The target is a DUF386 domain-containing protein from Chloroflexota.

Target sequence: MIFDQLSEWPRYFSSAPWRLAFEYVLALKPDAADGRHALQGDDIYAMVTAYESGAAKQSVLEAHRTYIDIQATLQGTERLDWFALSGLQVQTAYDAKTDAAFFVHPGTVGAQLVLRPGLFTVLYPADVHIPGLASGAPEAIKKVVVKVRAALVQ

Starting binder sequence: QSDEEFKKDWEYLQKQMKKQIKAAKKQGGIKFESPEEEKEYINNIKRLFNQRMQNIPREDLSGKELEELFKEFVEKNKDL

The two are predicted to dock like this:
Amino acid sequence: MIFDQLSEWPRYFSSAPWRLAFEYVLALKPDAADGRHALQGDDIYAMVTAYESGAAKQSVLEAHRTYIDIQATLQGTERLDWFALSGLQVQTAYDAKTDAAFFVHPGTVGAQLVLRPGLFTVLYPADVHIPGLASGAPEAIKKVVVKVRAALVQ
Amino acid sequence: QSDEEFKKDWEYLQKQMKKQIKAAKKQGGIKFESPEEEKEYINNIKRLFNQRMQNIPREDLSGKELEELFKEFVEKNKDL
């Protein structure tokens, strides 16, 4: 898991796929259209969404295998709870159609990440997470998630 | 292009989510104790479903398939 300022992305990555993804995120404005945007076919794509952060009463721990996440907020402050994969109990087995597996909450959070404009996190397949949480009161969020096919950057 | 088609289907689905939740409420499948609880449920179900759809590659997911996936998601998460 990586958590840093967007401007610091070159400290972690130098290859063309990562440069394409981070240059897209850095150019994105809060008024960007919601929806899905292909950056490089299905190898790299972005999803821009708007929602209200919430007390996610029924949120589940999730992890991905085919894609690595870059998550950044364009507007608003959101909490993302992180968990190490090792030792978690599987709740729902991995489904390749949805690129997700779900896990039972272990009772404690590994790390709480507070995402606000100018920050990012990279979540690898071993980075189990709950995104979209209120950091205090619920608020309006504009968010980008860039999916980078893990096989592309191994 | 297929990204423009997905964007159009996505926008349509965002408009239909509220209608489908209200229909489930009328059928007695979802019950709310207050308008505030209903608003919270709509916001949460929309947020959670959108998070799930982010994980599906751009591949052949039509607007009809999106609607069917949302209906199934609401059905499985009536107690959210």

Every structure here was modelled, and every effect on binding comes from a computed assessment of the interface, with nothing measured.

## Candidate 1: M17K/N43A

Binder N43, on helix 2, hydrogen-bonded to target E52, while M17, on helix 1, had no lasting contact with the target. The double mutant was predicted to bind worse than the starting design. It could not be placed reliably on the target, so contacts cannot tell us which mutation was responsible.

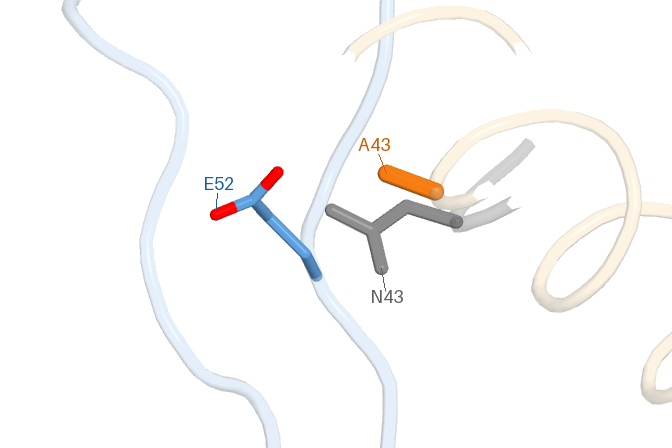
N43A beside target E52, with the old side chain gray, the new one orange and target residues blue. Each close-up shows one of several predicted models, with close polar atoms joined by dashes; the text follows the consensus of the predictions, so the two can differ.

## Candidate 2: D3M/Q54Y

On helix 1, D3 hydrogen-bonded to the backbone of target A38. On helix 2, Q54 lay against target M47 and V145, its backbone bonded to target Y45. Predicted affinity fell below that of the start. No dependable binding geometry emerged; tyrosine may be too bulky at 54, but its effect cannot be separated from that of D3M.

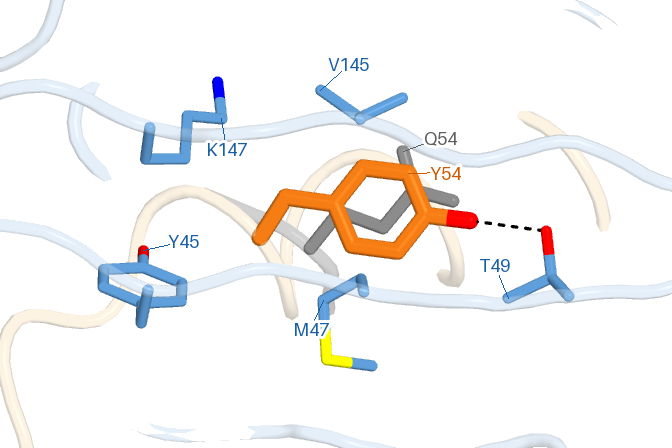
Q54Y among target Y45, M47, T49, V145 and K147.

## Candidate 3: R52N/M53A

Of these neighbors on helix 2, R52 rested on target F102 and M53 only grazed target M47. The calculation disfavored the pair, and the starting design was kept. The binder's placement was uncertain, leaving no contacts to interpret. Asparagine is a poor helix former, which might have contributed.

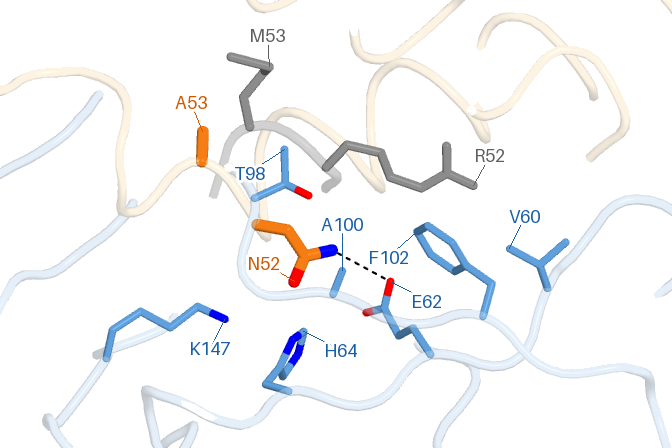
R52N/M53A with nearby target residues, including V60, E62 and F102.

## Candidate 4: D3E/E40R

This candidate lengthened D3, the partner of the target's A38 backbone, and reversed the charge of E40, which formed a salt bridge from helix 2 to target K57. It scored about level with the start and was not adopted. E3 kept the hydrogen bond and also leaned on target A38, while R40 found no regular partner. The salt bridge seems dispensable, unless E3 made up for its loss.

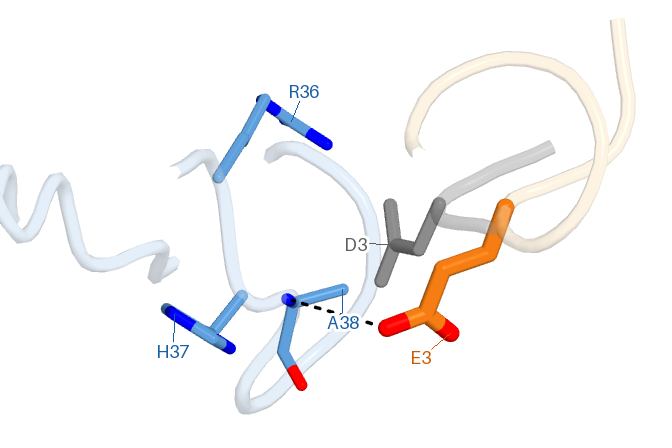
D3E beside target R36, H37 and A38.

## Candidate 5: R52Q/Q54T

Both helix 2 side chains were shortened: R52, which touched target F102, and Q54, which covered target M47 and V145. Predicted affinity rose sharply, and this became the best design so far.

Q52 let go of the target, whereas T54 retained the hydrophobic contacts and the backbone bond to target Y45. Elsewhere, binder W10 settled against target D34 and M47, and binder N43 against target E52. A compact threonine may fit this nonpolar strand surface better than a long amide, letting the helices seat more closely, though neither mutation was tested alone.

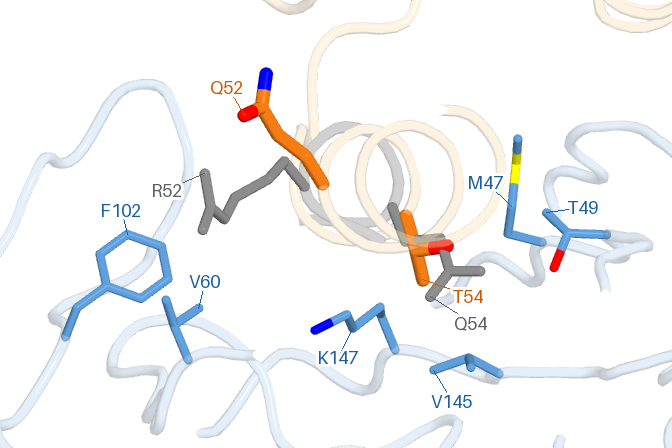
R52Q/Q54T with target residues including M47, V145 and F102.

## Candidate 6: K7R/E59P

K7 on helix 1 brushed target A33 and D34, and E59, in the loop after helix 2, lay against target R36. The candidate scored below the best design so far. The binder sat differently, and neither new residue held a contact with the target. Proline may have restricted the loop to a less suitable shape.

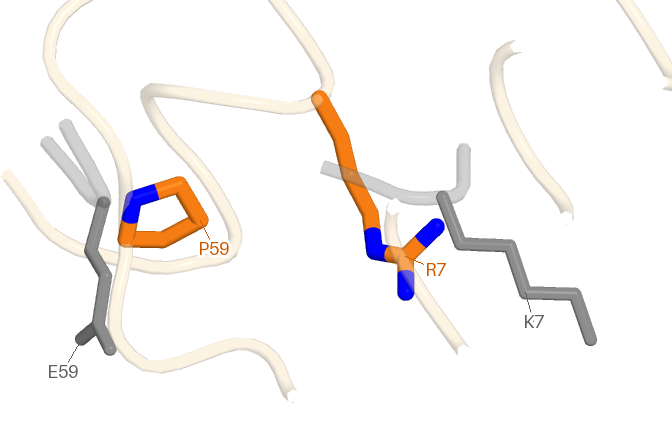
K7R/E59P, with the old binder overlaid on the new pose and no target residue near enough to draw.

## Candidate 7: E11S/N55T

E11 on helix 1 did not engage the target, but N55, at the end of helix 2, hydrogen-bonded to target E62 and K147. This pair was strongly disfavored by the calculation. T55 instead touched target H64 and bonded to the backbone of target T98, and binder W10 and N50 lost their contacts with target D34 and T49, respectively. An amide can donate to glutamate while accepting from lysine, and threonine probably could not span those partners.

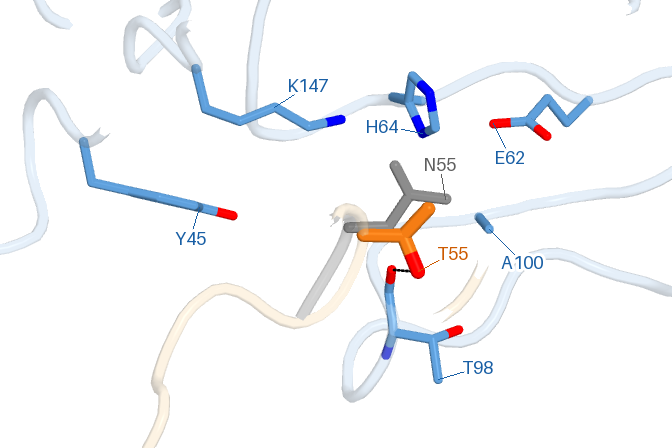
N55T among target residues including E62, H64, T98 and K147.

## Candidate 8: K25F/R58K/G63K

Loop residue R58 made glancing contact with target R36; K25 on helix 1 and G63 on helix 3 had no consistent target partners. The triple mutant was predicted to bind better and was carried forward. K58 only skimmed target R36 and D42, and F25 and K63 stayed off the interface. Binder N44 gained contact with target Q58, and the backbone of binder I56 bonded to target Y45. The benefit looks indirect and cannot be assigned to one mutation.

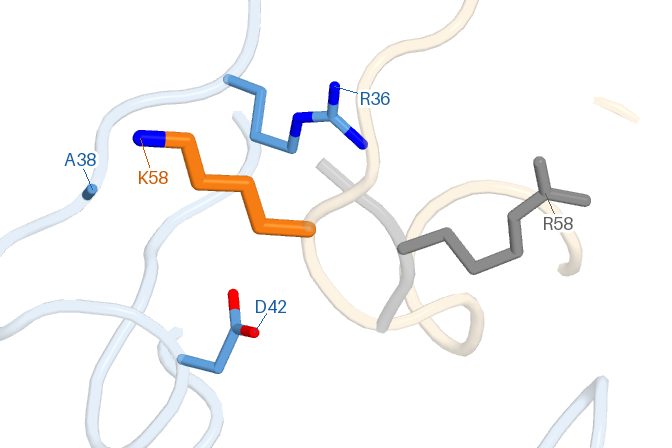
R58K near target R36, A38 and D42.

## Candidate 9: N44M/R47K

On helix 2, N44 hydrogen-bonded to target Q58, while R47 stretched across target Y51, S53, G54 and G132 and bonded to target S59. Predicted affinity fell steeply. M44 still touched target Q58 but lost the hydrogen bond, and K47 was left with target Y51 and a bond to the G132 backbone. Helix 1 lost contacts too. Lysine lacks arginine's broad, flat guanidinium and methionine lacks an amide, so either could have hurt.

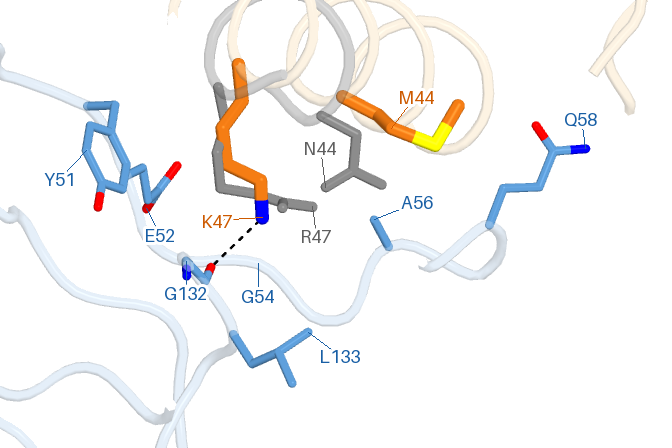
N44M/R47K with target residues including Y51, G54, Q58 and G132.

## Candidate 10: L13S/Q16F/Q20I

None of these helix 1 residues was in sustained contact with the target. The candidate proved far inferior by the score. The replacements also stayed off the interface, yet contacts shifted elsewhere, and binder N50 lost its bond to the backbone of target A50. Direct contacts do not explain the result; exchanging leucine for serine may have loosened the binder's own core.

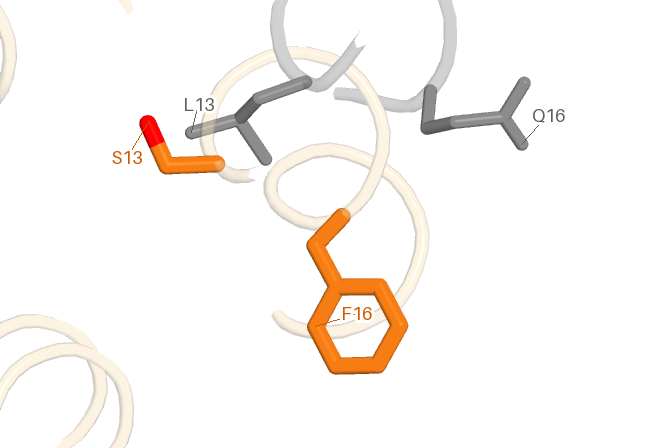
L13S and Q16F, with no target residue close enough to show.

## Candidate 11: N55D/E59I

Binder N55 bridged target E62 and K147 beside H64, and the backbone of binder E59 bonded to target R36. The calculation disfavored these mutations. D55 formed a salt bridge with target K147 but brought its negative charge close to target E62, while I59 hardly reached target R36. The binder shifted, with its Y12 meeting target D95 and K97 and its D3 losing the bond to target A38. A site holding both charges probably suits a neutral amide better.

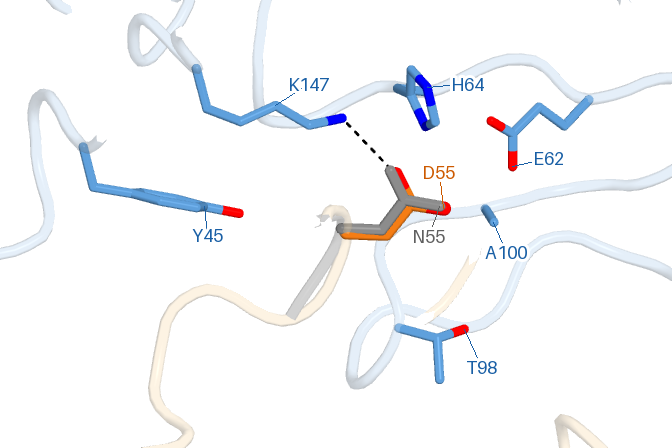
N55D with target residues including E62, H64 and K147.

## Candidate 12: Q51I/D60S

Q51 on helix 2 sat at the fringe of target Y51, P131 and G132, and loop residue D60 had no stable target partner. This candidate scored above the best design so far and replaced it. I51 nestled against target Y51 and P131, while S60 remained free. Some contacts elsewhere lapsed, including that of binder W10 with target D34. Hydrophobic contact with the tyrosine and proline rings is the likeliest reason for the gain, although D60S may have contributed.

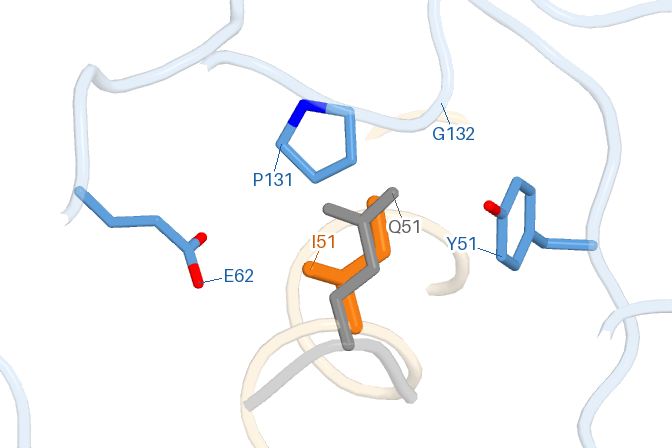
Q51I beside target Y51, E62, P131 and G132.

## Candidate 13: M17K/E59L

Binder M17 lay outside the interface, and binder E59 now touched target D42 despite their like charges. The mutant was predicted to bind worse. L59 disengaged and binder K58 formed a salt bridge with target D42, but binder W10 left target M47 and N55 lost its bond to target E62. M17K also featured in candidate 1, which hints that methionine there supports the binder's fold.

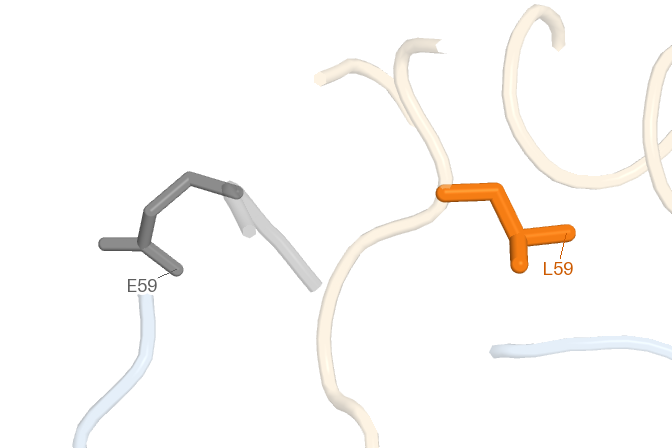
E59L, with the old binder superposed on the new pose and no target residue within drawing range.

## Candidate 14: I56E/L61Y

These loop residues touched the target only lightly, I56 at target Y45, K97 and T98, and L61 at target R36. Predicted affinity dropped. E56 kept the same faint contacts, forming no salt bridge with target K97, and Y61 just reached that lysine. The contacts explain little, but the original aliphatic residues may help organize the loop.

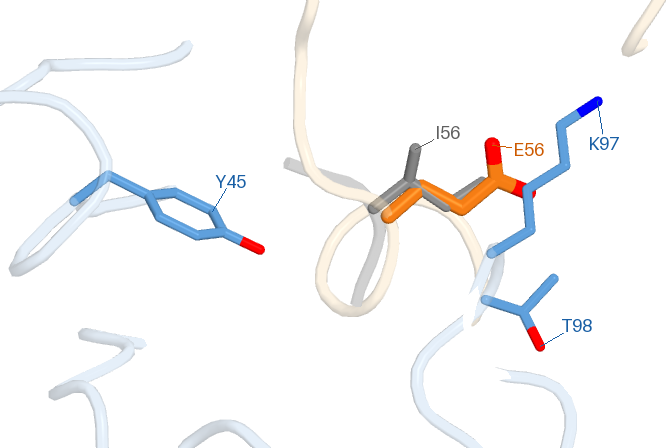
I56E near target Y45, K97 and T98.

## Candidate 15: Q16F/G28S/E59L

Q16 and G28 on helix 1 were off the interface, while E59 sat against target D42. Predicted binding was essentially unchanged, so candidate 12 stayed in place. None of the new side chains engaged the target. The backbone of binder Q1 and S2 gained bonds to target R36, while binder N55 traded target E62 and H64 for a backbone bond to target Y45. Gains and losses may have cancelled, and the comparison casts further suspicion on M17K in candidate 13.

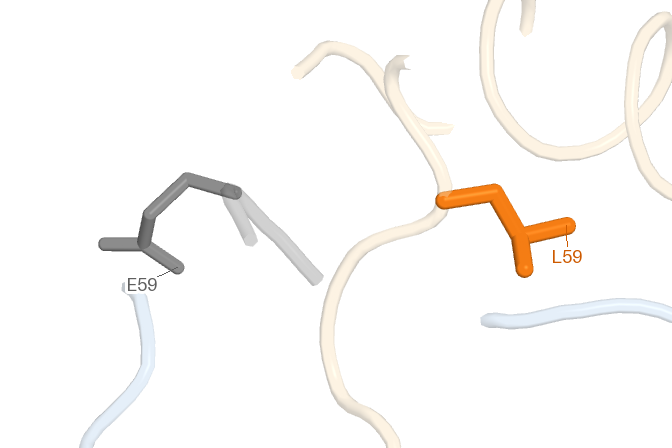
E59L after laying the old binder onto the new pose, with no target residue near enough to include.

## Candidate 16: F6M/E59I

F6 on helix 1 lay over target R36 and M47, and E59 adjoined target D42. The pair was inferior by the score. M6 touched target R36, H37 and A38 but not M47, and binder D3 lost its hold on that strand. I59 contacted target R36 and D42. Flexible methionine may have strayed into the site of binder D3, where the phenyl ring had stayed on target M47, though E59I could share the blame.

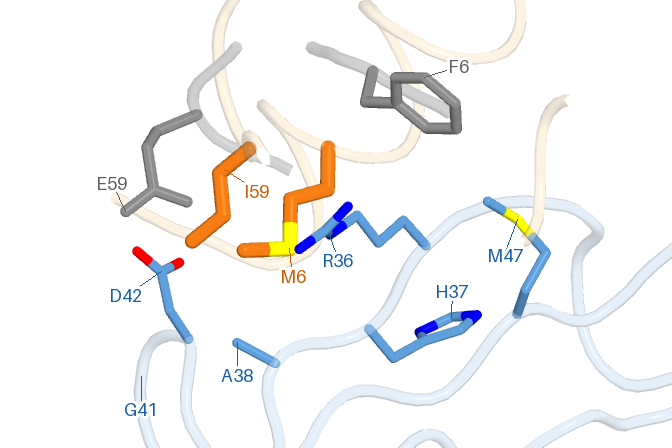
F6M/E59I with target residues including R36, H37, A38, D42 and M47.

## Candidate 17: Q20I/N50T

N50 on helix 2 hydrogen-bonded to the backbone of target A50; Q20 on helix 1 had no target partner. This candidate scored below the best design so far. T50 exchanged the bond for contact with target T49 and Y51, and I20 stayed clear. Binder W10 and T54 also slipped off target M47 and V145, respectively. An available strand backbone is probably better satisfied by asparagine's amide.

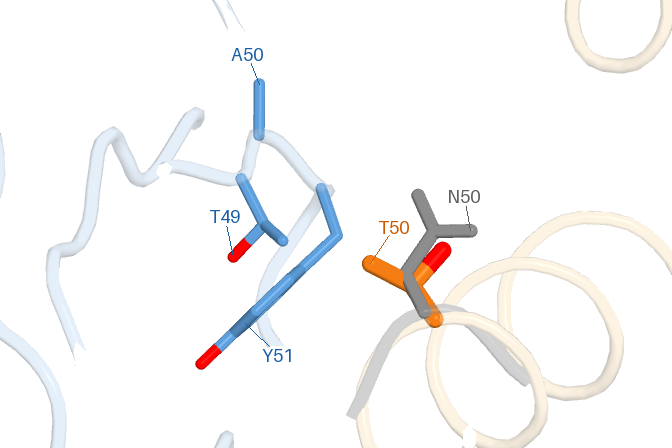
N50T alongside target T49, A50 and Y51.

## Candidate 18: W10M/E40R

W10 on helix 1 rested on target M47, whereas E40 on helix 2 now merely brushed target Q58. The mutant was predicted to bind far worse. Neither replacement held on to the target, and helix 1 loosened, with F6 leaving target M47 and D3 leaving target R36 and H37. Because E40R was tolerated in candidate 4, loss of the large indole ring is the more plausible cause.

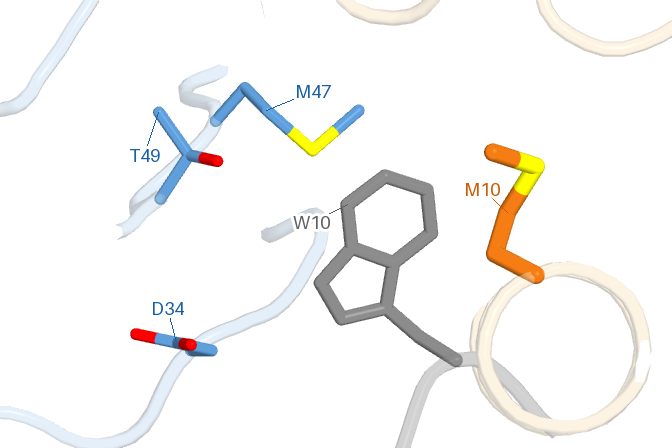
W10M near target D34, M47 and T49.

## Candidate 19: N50Y/N55Q

Binder N50 bonded to the backbone of target A50, and binder N55 to target E62 and K147. The calculation heavily disfavored replacing them. Y50 leaned on target Y51 without the backbone bond. Q55 still bonded to target E62 but only touched K147, and binder T54 lost target V145. Both sites seem to suit a short amide, although their contributions were not separated.

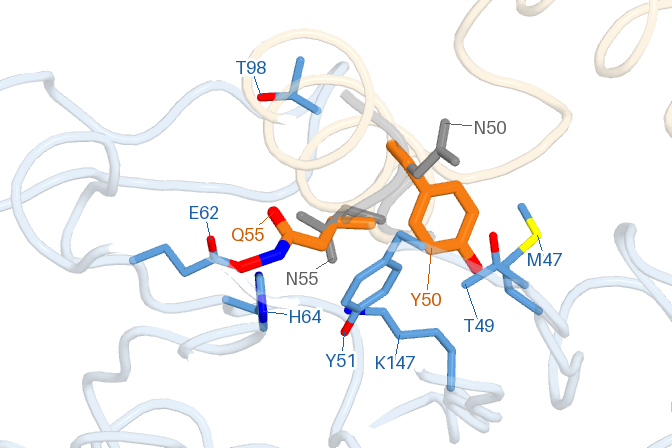
N50Y/N55Q with target residues including Y51, E62, H64 and K147.

## The final design

Candidate 12 was the best overall, carrying K25F/Q51I/R52Q/Q54T/R58K/D60S/G63K. It was predicted to bind far better than the start, and its interface was modelled with confidence.

Final binder sequence: QSDEEFKKDWEYLQKQMKKQIKAAFKQGGIKFESPEEEKEYINNIKRLFNIQMTNIPKESLSKKELEELFKEFVEKNKDL

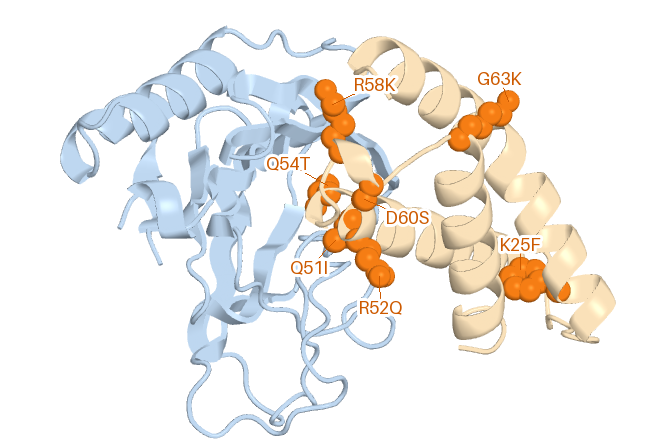
The whole final complex, with the target pale blue, the binder pale orange and side chains that differ from the start as orange spheres.

## What the target wants

The predictions favor a binder that covers the target's nonpolar patches while satisfying the polar groups beside them, though these preferences are inferred from mutations made in combination. On helix 1, that means aromatic F6 and W10 over target M47, with aspartate or glutamate at 3 for the backbone of target A38. On helix 2, it means a compact threonine at 54 against target M47 and V145, and an aliphatic isoleucine at 51 against target Y51 and P131.

The favored polar contacts come largely from asparagines: binder N55 between target E62 and K147, N50 at the backbone of target A50, N43 at target E52 and N44 at target Q58. Arginine at 47 both covers target Y51 and bonds to target S59. In the binder's loop, P57 meets target Y67 and K58 meets target R36.

The predictions argue against changing the shape or charge of binder N50 and N55, replacing the helix 1 aromatics with methionine, or putting a bulky ring at 54. Making position 59 hydrophobic never accompanied a gain, even with target D42 nearby. Polar replacements of binder L13, M17 and I56 are also best avoided, since all appeared in disfavored candidates despite making little or no contact with the target.